# Side-chain changes in an antibody Fv against a Rathayibacter ArsR family regulator

Target sequence: MSEYVRPANLTEALDRAIDVLGNRVKVAALLALQEGGATGTELAARLGVSQVLVRYHLVALERLGILTVEPPRSEVDVRRRYFHVDRSALACLVDALNVVLSNTSTEMLPIGGASRTSGLGRADRPAR

Starting Fv: VH: QVQLLQGGAGLLKPSETLSLTCAVYGGSVSDYNWSWIRQPPGKGLEWIGEILNNGSTNYNPSLESRISISVDTSKNQVFLRVRFVTAADTAVYFCSGAYDDDDNHGAFEIWGQGTMVTVSS VL: DIVMTQSPLSLPVTPGEPASISCRSSQSLELDEELSALVWYLQKPGQAPHLLIYLGSNLYSGVPGRFSGSGSGTDFTLKISRVEVEDVGVYYCMQNLEPPYTFGQGTKLEIK

Structure prediction before any mutation:
């Protein structure tokens, strides 16, 4: 049994919100992006971290739908993309945490992420 | 296909300023994040600093107060300056580029041939 | 600073035999289960270093397939399945997780 315990009262949406909002690099990137879109190189410089580390977290946030990229992903050779916060998606992540404070969170759309995000960070665990 | 040609002074006296150039051929200086790496004779490699393609710099704390790295996009060149050199700065100095794109892995893909810098004691 | 420690520092080999070089970091370089912020270079005599492997295990374009990288967390290995005379030189691991980027001490591979 993994030492990583997943208590039964956590929804998938809440568990994902903890994984994102409990990560310093992801949160720092989200804070920096509130001022406007940026490239990975610009964020690495602002945050004082390597390009490989920041891009890893930016790509992870994009895969979760928290960030969008400009221009969009395509097969065309694009040198640089700007990462932008999807405020609606971020609000859903934040709202998942509000269940700790109140009982109104049942209106949150379940992150049907079993099809989209079920493998993130838990790929080696059988899906239920 | 991108090639780096290094230039600059190789023999210095203590307290002088080391000035090196790295000219980029077959590509744009703007496509890479640039680093300088040095190697004292018979010893290992030391990363001494970088300049990102947005002009931001990170320097190794061991030289931070004495080093500056810059880029001239019109000349397609990268520059290194190290002030107040001593015998401890005697080394081969390499310029190196890491291609800057979405898939940036940060590895140094292209290297100059190195410039031997000797600081007399 | 992240300290990178290589072993052995000297590695005499006979052509055709395998070789293995170890690199250990003072903290985890893990990005995910498959990728690490770890790079391998070879510096042949009288030359600048050149890239062999990036992200722990990805073989750089043009590097012979006899080279492979493995490991995760803090322990990494470069393997050469069959050493050739052209493989002589000093092998360096490097972490690029955070500045200042740091190298191992180097492993000098020589033909016996």
């Amino acid at each position: 049994m993994s030492e990583y315990v997943r208590p039964a009262n956590l929804t998938e949406a809440l568990d994902r919100a903890i994984d994102v909002l409990g990560n310093r690099v992801k949160v720092a990137a989200l804070l920096a992006l509130q001022e406007g879109g940026a490239t990975g190189t610009e964020l690495a410089a602002r945050l004082g971290v390597s390009q490989v580390l920041v891009r890893y977290h930016l790509v992870a946030l994009e895969r979760l739908g928290i960030l969008t990229v400009e221009p969009p992903r395509s097969e065309v050779d694009v040198r640089r993309r700007y990462f932008h916060v999807d405020r609606s998606a971020l609000a859903c992540l934040v709202d998942a945490l509000n269940v700790v404070l109140s009982n109104t969170s049942t209106e949150m759309l379940p992150i049907g992420g079993a099809s989209r995000t079920s493998g993130l960070g838990r790929a080696d665990r059988p899906a239920r | 296909q991108v090639q780096l040609l290094q230039g600059g002074a190789g023999l210095l006296k203590p307290s002088e300023t080391l000035s090196l150039t790295c000219a980029v051929y077959g590509g744009s200086v703007s496509d890479y994040n640039w680093s300088w790496i040095r190697q004292p004779p018979g010893k290992g490699l030391e990363w001494i600093g970088e300049i990102l393609n947005n002009g931001s710099t990170n320097y190794n704390p061991s030289l931070e107060s004495r080093i500056s790295i810059s880029v001239d996009t019109s000349k397609n060149q990268v520059f290194l300056r190290v002030r107040f050199v001593t015998a401890a700065d005697t080394a081969v100095y390499f310029c190196s580029g890491a291609y800057d794109d979405d898939d940036n892995h940060g590895a140094f893909e292209i290297w100059g041939q190195g410039t031997m810098v000797t600081v007399s004691s | 600073d992240i300290v990178m420690t290589q072993s052995p520092l000297s590695l005499p080999v006979t052509p055709g035999e395998p070789a293995s070089i170890s690199c250990r970091s003072s903290q985890s370089l893990e990005l995910d289960e498959e990728l690490s912020a770890l790079v391998w270079y070879l510096q042949k005599p009288g030359q600048a270093p050149h890239l062999l492997i990036y992200l722990g295990s990805n073989l750089y374009s043009g590097v012979p397939g006899r080279f492979s990288g493995s490991g995760s967390g803090t322990d990494f290995t470069l393997k050469i399945s069959r050493v050739e005379v052209e493989d002589v030189g000093v092998y360096y691991c490097m972490q690029n997780l955070e500045p200042p980027y740091t190298f191992g001490q180097g492993t000098k591979l020589e033909i016996k």

The target was an ArsR family transcriptional regulator from Rathayibacter, possibly a single domain of it. The site considered here combined helical residues between Thr41 and Tyr56 with loops, including an arginine-rich stretch from Arg73 to Arg81. All structures and effects on binding described below were computed, and none was measured.

Antibody residues carry the prefix H: or L: for the heavy or light chain and are numbered sequentially along each chain, not by an antibody scheme. Residues without a prefix belong to the target. Each mutant was made from, and compared with, the best design up to that point, called the parent. The starting Fv had no reliable placement on the target.

## 1. L:Leu31 to Ile

The first change replaced L:Leu31, in CDR-L1, with its isomer Ile. The leucine had no assignable contacts, since the parent's position was uncertain. Predicted binding was reduced, and the change was dropped. The mutant also lacked a dependable pose, so any effect of moving the side-chain branch closer to the backbone could not be traced to the interface.

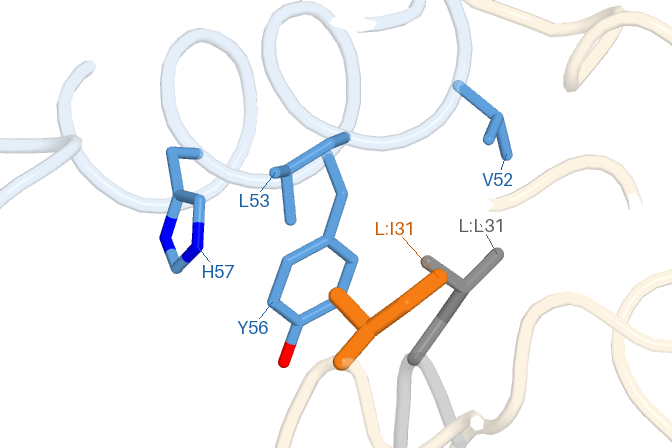
L:Leu31 to Ile near target Val52, Leu53, Tyr56 and His57, with the old side chain in gray, the new one in orange and target residues in blue. These views use one predicted model apiece and draw its polar contacts as dashes; the discussion ignores those that don't recur across predictions.

## 2. H:Tyr99 to Trp

In CDR-H3, H:Tyr99, likewise without known partners, was changed to Trp. By the model, this mutant was less likely to bind, and the tyrosine stayed. Trp offered a larger ring and no hydroxyl, but the complex remained too uncertain to show whether either mattered.

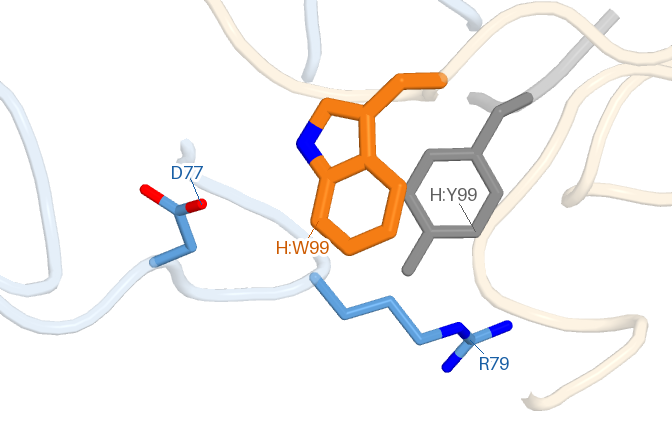
H:Tyr99 to Trp, shown with target Asp77 and Arg79.

## 3. H:Asp101 to Glu

H:Asp101 lay in a run of aspartates in CDR-H3 and had no established contact. Changing it to Glu reduced predicted binding, and the parent was retained. The extra methylene preserved the charge and extended its reach, yet no settled pose emerged to explain the result.

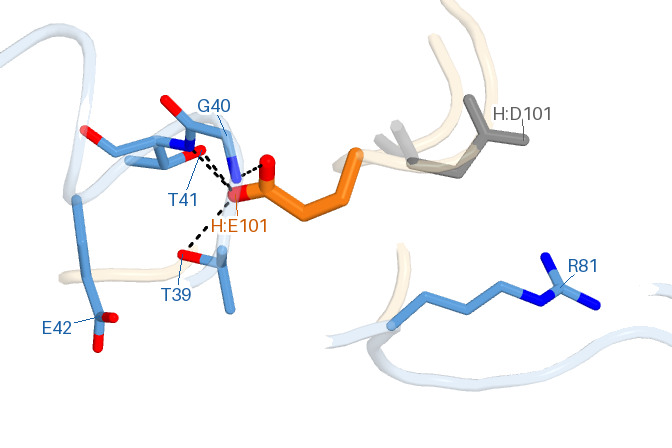
H:Asp101 to Glu beside target Thr39, Gly40, Thr41, Glu42 and Arg81, with the old binder superposed on the new pose.

## 4. H:Asp31 to Ile

H:Asp31 of CDR-H1, whose partners were also undefined, was replaced with Ile. The model judged the mutant less likely to bind, so it was discarded. Trading a carboxylate for a hydrocarbon left the Fv without a clear position, and the cause of the decline was unresolved.

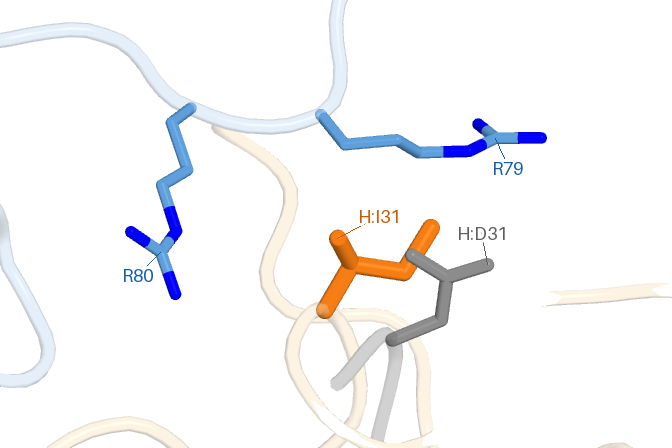
H:Asp31 to Ile, with target Arg79 and Arg80.

## 5. H:Asn54 to Ile

The next change put Ile in place of H:Asn54, a polar CDR-H2 residue with no defined contacts. Predicted binding improved greatly, and the mutant became the parent. The Fv now adopted a credible pose, with H:Ile54 resting against Thr41 and Glu42. A nonpolar side chain can cover the methyl group of threonine and the aliphatic part of glutamate, which may have helped this placement emerge. That did not establish that the contact was needed to maintain it.

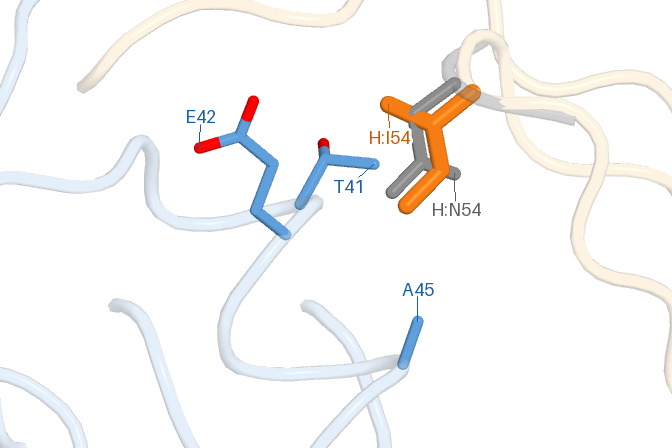
H:Asn54 to Ile alongside target Thr41, Glu42 and Ala45.

## 6. L:Pro99 to Phe

L:Pro99, in CDR-L3, only grazed Ser50 and was changed to Phe. The resulting Fv was much more likely to bind, by the model, and the change was carried forward. L:Phe99 packed against both Val49 and Ser50, in the loop between the helical parts of the site. The ring probably covered hydrophobic surface that the compact proline could not reach, although freeing the backbone from proline's constraint may also have contributed.

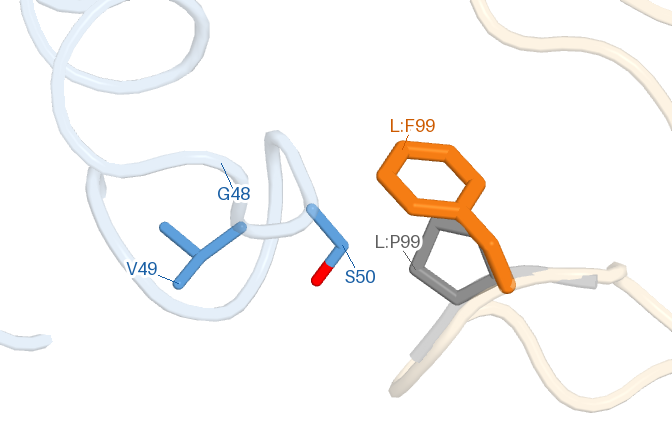
L:Pro99 to Phe at target Gly48, Val49 and Ser50.

## 7. H:Asp102 to Thr

H:Asp102 of CDR-H3 formed salt bridges with Arg73 and Arg81. When it was changed to Thr, predicted binding was essentially unchanged, and the aspartate was kept. The threonine packed against Arg81 and Phe83 and made a backbone hydrogen bond to Arg55. Meanwhile, H:Asp103 gained a salt bridge with Arg73, and L:Glu33 no longer lay close to the like-charged Glu3. These adjustments plausibly compensated for the missing charge, with one aspartate partly standing in for its neighbor.

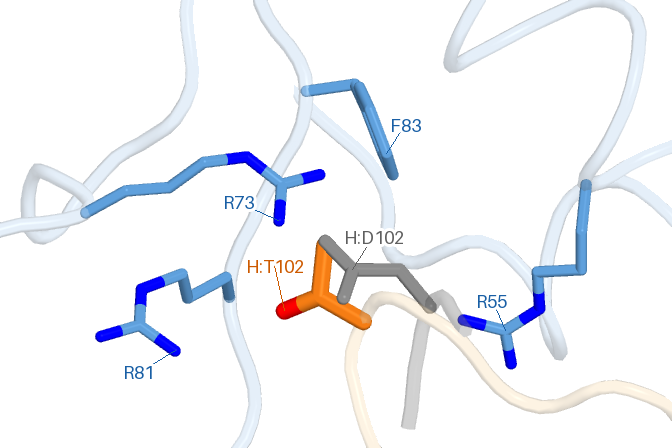
H:Asp102 to Thr among target Arg55, Arg73, Arg81 and Phe83.

## 8. H:Asp101 to Gly

H:Asp101, which now bonded to Arg55 through its backbone, was changed to Gly. This improved predicted binding, and the mutant replaced the parent. The backbone hydrogen bond survived, while H:Tyr99 and H:Asp102 gained packing against Asp77, and H:Asp102 also made a backbone hydrogen bond to it. Removing the side chain may have let CDR-H3 settle closer to this target loop, through greater backbone freedom or less repulsion from Asp77. The earlier decline with the longer Glu was compatible with this reading, though it came from a design with no firm pose.

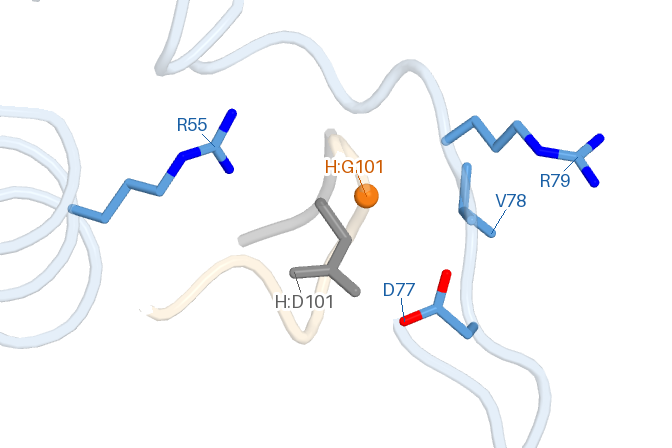
H:Asp101 to Gly, shown with target Arg55, Asp77, Val78 and Arg79.

## 9. L:Leu31 to Phe

In the current parent, L:Leu31 lay against the helical residues Leu53 and Tyr56. Its replacement with Phe made the Fv less likely to bind, by the model, and was not adopted. The ring retained both partners and reached Val52 as well. Since the wider contact brought no benefit, the rigid aromatic group presumably fitted this surface less comfortably than leucine.

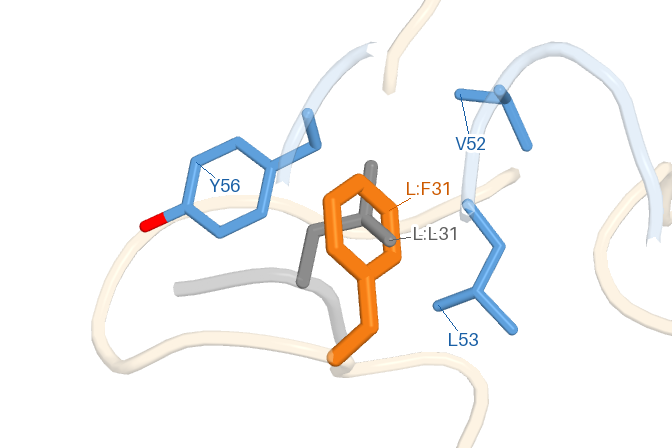
L:Leu31 to Phe against target Val52, Leu53 and Tyr56.

## 10. H:Ile54 to Asn

H:Ile54, packed against Thr41 and Glu42, was returned to the original Asn. Predicted binding stayed about level, and the parent kept its Ile. The asparagine made only glancing contact with Glu42 and Ala45. The large benefit of Ile thus appeared to depend on the background: with L:Phe99 and H:Gly101 present, the rest of the interface may have been sufficient to hold the pose.

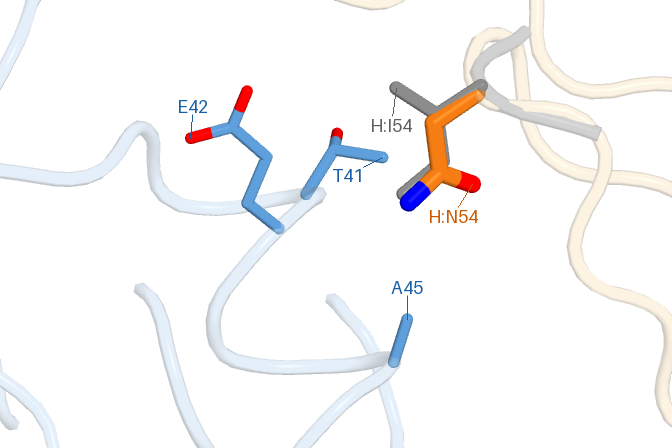
H:Ile54 to Asn near target Thr41, Glu42 and Ala45.

## 11. L:Glu33 to Met

L:Glu33 of CDR-L1, which touched the target's N-terminal Met1, was changed to Met. The mutant was about as likely to bind as the parent, by the model, and was set aside. The new side chain lay along Ser2, Glu3 and Tyr4 instead. Chain termini are often mobile, which could explain why broader contact there made little difference.

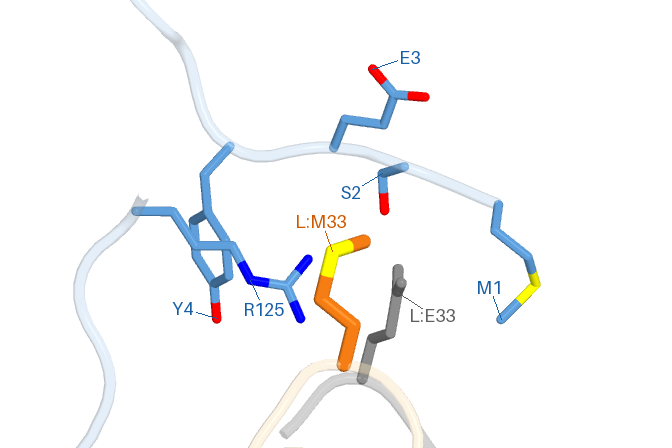
L:Glu33 to Met, with target Met1, Ser2, Glu3, Tyr4 and Arg125.

## 12. L:Ala37 to Ser

Also in CDR-L1, L:Ala37 lightly brushed Val52 and was changed to Ser. No appreciable shift in predicted binding followed, so alanine remained. Serine made the same marginal contact, although L:Leu31 lost its packing against Leu53. The added hydroxyl was apparently small enough to be accommodated.

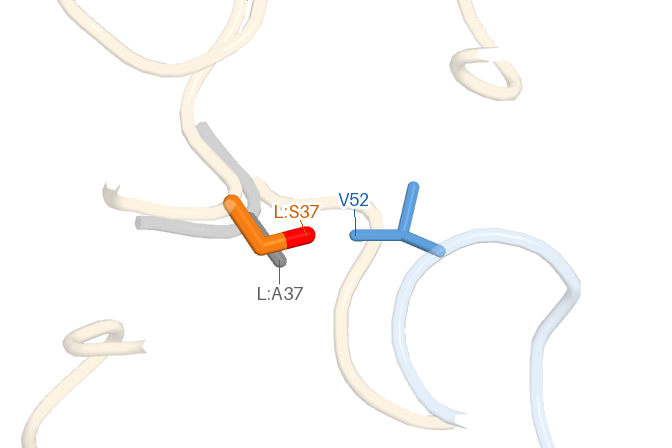
L:Ala37 to Ser next to target Val52.

## 13. L:Ala37 to Tyr

The same L:Ala37, just within reach of Val52, was then changed to Tyr. Predicted binding was sharply reduced, and the mutant was rejected. The tyrosine packed against Val52, but contacts elsewhere disappeared: H:Leu52 left Ala45, L:Leu97 left Leu53, and L:Asn96 lost its backbone hydrogen bond to Ser50. Losses in both chains suggested that the ring wedged the Fv away from the target, in a space that suited only small residues such as Ala and Ser.

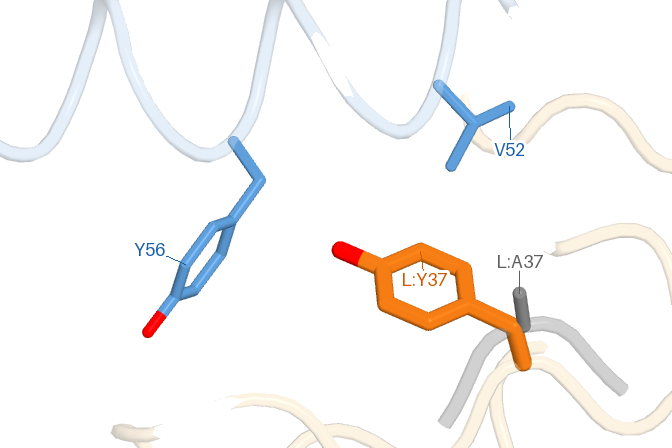
L:Ala37 to Tyr, shown with target Val52 and Tyr56.

## 14. H:Asp31 to Tyr

H:Asp31 both packed against Arg79 and formed a salt bridge with it. With Tyr in its place, predicted binding was little altered, and the change was not retained. The packing persisted without the salt bridge. An aromatic ring can lie favorably against arginine, so it may have offset the lost ion pair. The Ile tried earlier could offer neither interaction, although its uncertain pose limited the comparison.

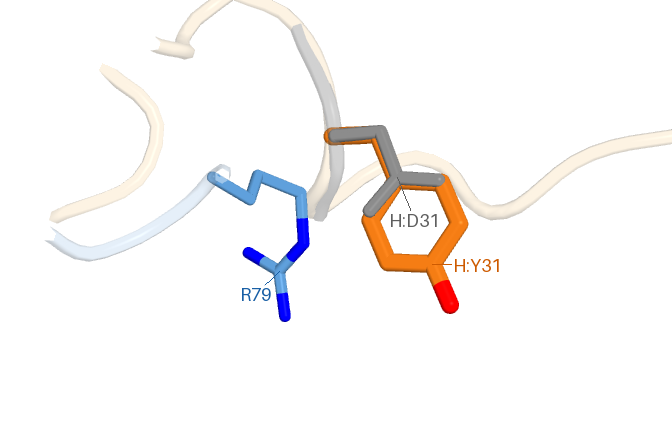
H:Asp31 to Tyr beside target Arg79.

## 15. H:Ile54 to Gly

Changing H:Ile54 to Gly removed the side chain that covered Thr41 and Glu42. By the model, the Fv was neither more nor less likely to bind to any notable degree, and the parent stood. Glycine had no persistent contact with the target. Together with the return to Asn, this implied that the established interface depended little on this side chain.

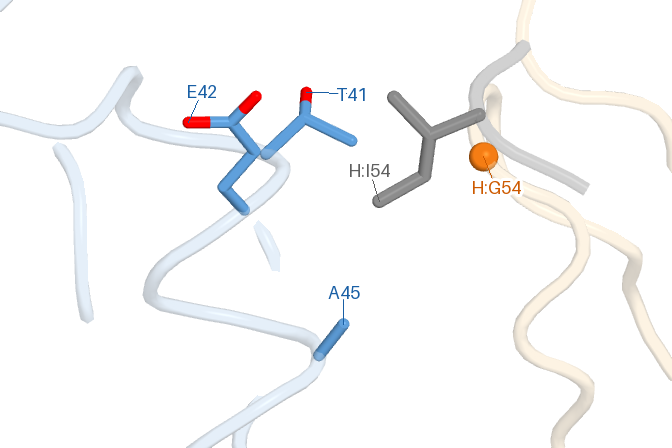
H:Ile54 to Gly, with target Thr41, Glu42 and Ala45.

## 16. L:Leu31 to Ile

The change of L:Leu31 to Ile was repeated, now with the leucine seated against Leu53 and Tyr56. Predicted binding was reduced, and leucine was kept. The isoleucine still touched Tyr56 but exchanged Leu53 for Val52. Losing Leu53 was unlikely to be the whole explanation, because the L:Ser37 mutant tolerated that loss and L:Phe31 fared worse without it being lost. More probably, leucine's shape matched this helical surface better than either a β-branched or an aromatic side chain.

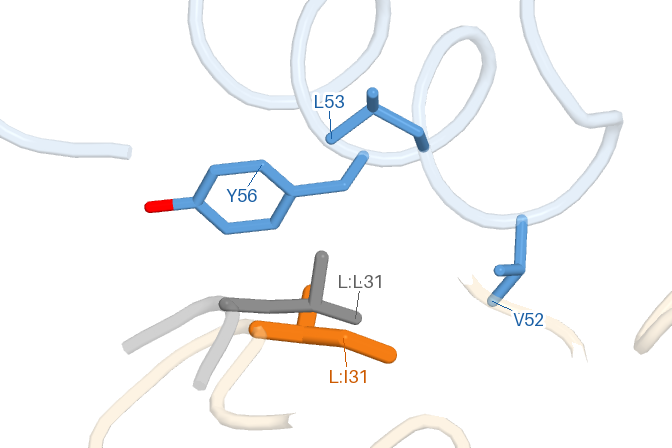
L:Leu31 to Ile against target Val52, Leu53 and Tyr56.

## The resulting design and what the target favored

Best design: VH: QVQLLQGGAGLLKPSETLSLTCAVYGGSVSDYNWSWIRQPPGKGLEWIGEILNIGSTNYNPSLESRISISVDTSKNQVFLRVRFVTAADTAVYFCSGAYDGDDNHGAFEIWGQGTMVTVSS VL: DIVMTQSPLSLPVTPGEPASISCRSSQSLELDEELSALVWYLQKPGQAPHLLIYLGSNLYSGVPGRFSGSGSGTDFTLKISRVEVEDVGVYYCMQNLEFPYTFGQGTKLEIK

This Fv combined H:Asn54 to Ile, L:Pro99 to Phe and H:Asp101 to Gly. By the model, it was far more likely to bind than the starting design, and its interface was predicted with confidence.

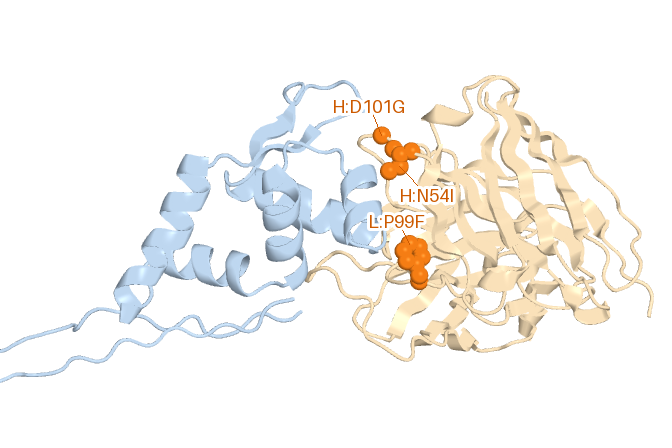
The final complex, with the target in pale blue, the binder in pale orange and side chains that differ from the start as orange spheres.

On the light chain, the predictions favored well-fitted hydrophobic residues: Phe at L:99 against Val49 and Ser50, and Leu at L:31 against Leu53 and Tyr56. Around them, L:Asp32 and L:Leu35 met Tyr56, while L:Asn96 and L:Leu97 made backbone hydrogen bonds to Ser50, though these positions were never varied.

On the heavy chain, they favored a polar, acidic CDR-H3 with Gly at H:101. H:Asp100 paired with Arg55 and H:Asp102 with Arg73 and Arg81, while H:Tyr99 hydrogen-bonded to Asp77 and H:Asn104 to Gln51. Not every charge was essential, since Thr at H:102 and Tyr at H:31 were each tolerated. H:Leu52 and H:Ile54 covered the helix around Thr41, but Ile at H:54 helped only before the pose was established.

Above all, the predictions argued against bulk at L:37, where Ala or Ser fitted beside Val52. They also disfavored Ile or Phe at L:31 and, on evidence from unplaced designs only, Trp at H:99, Glu at H:101 and Ile at H:31.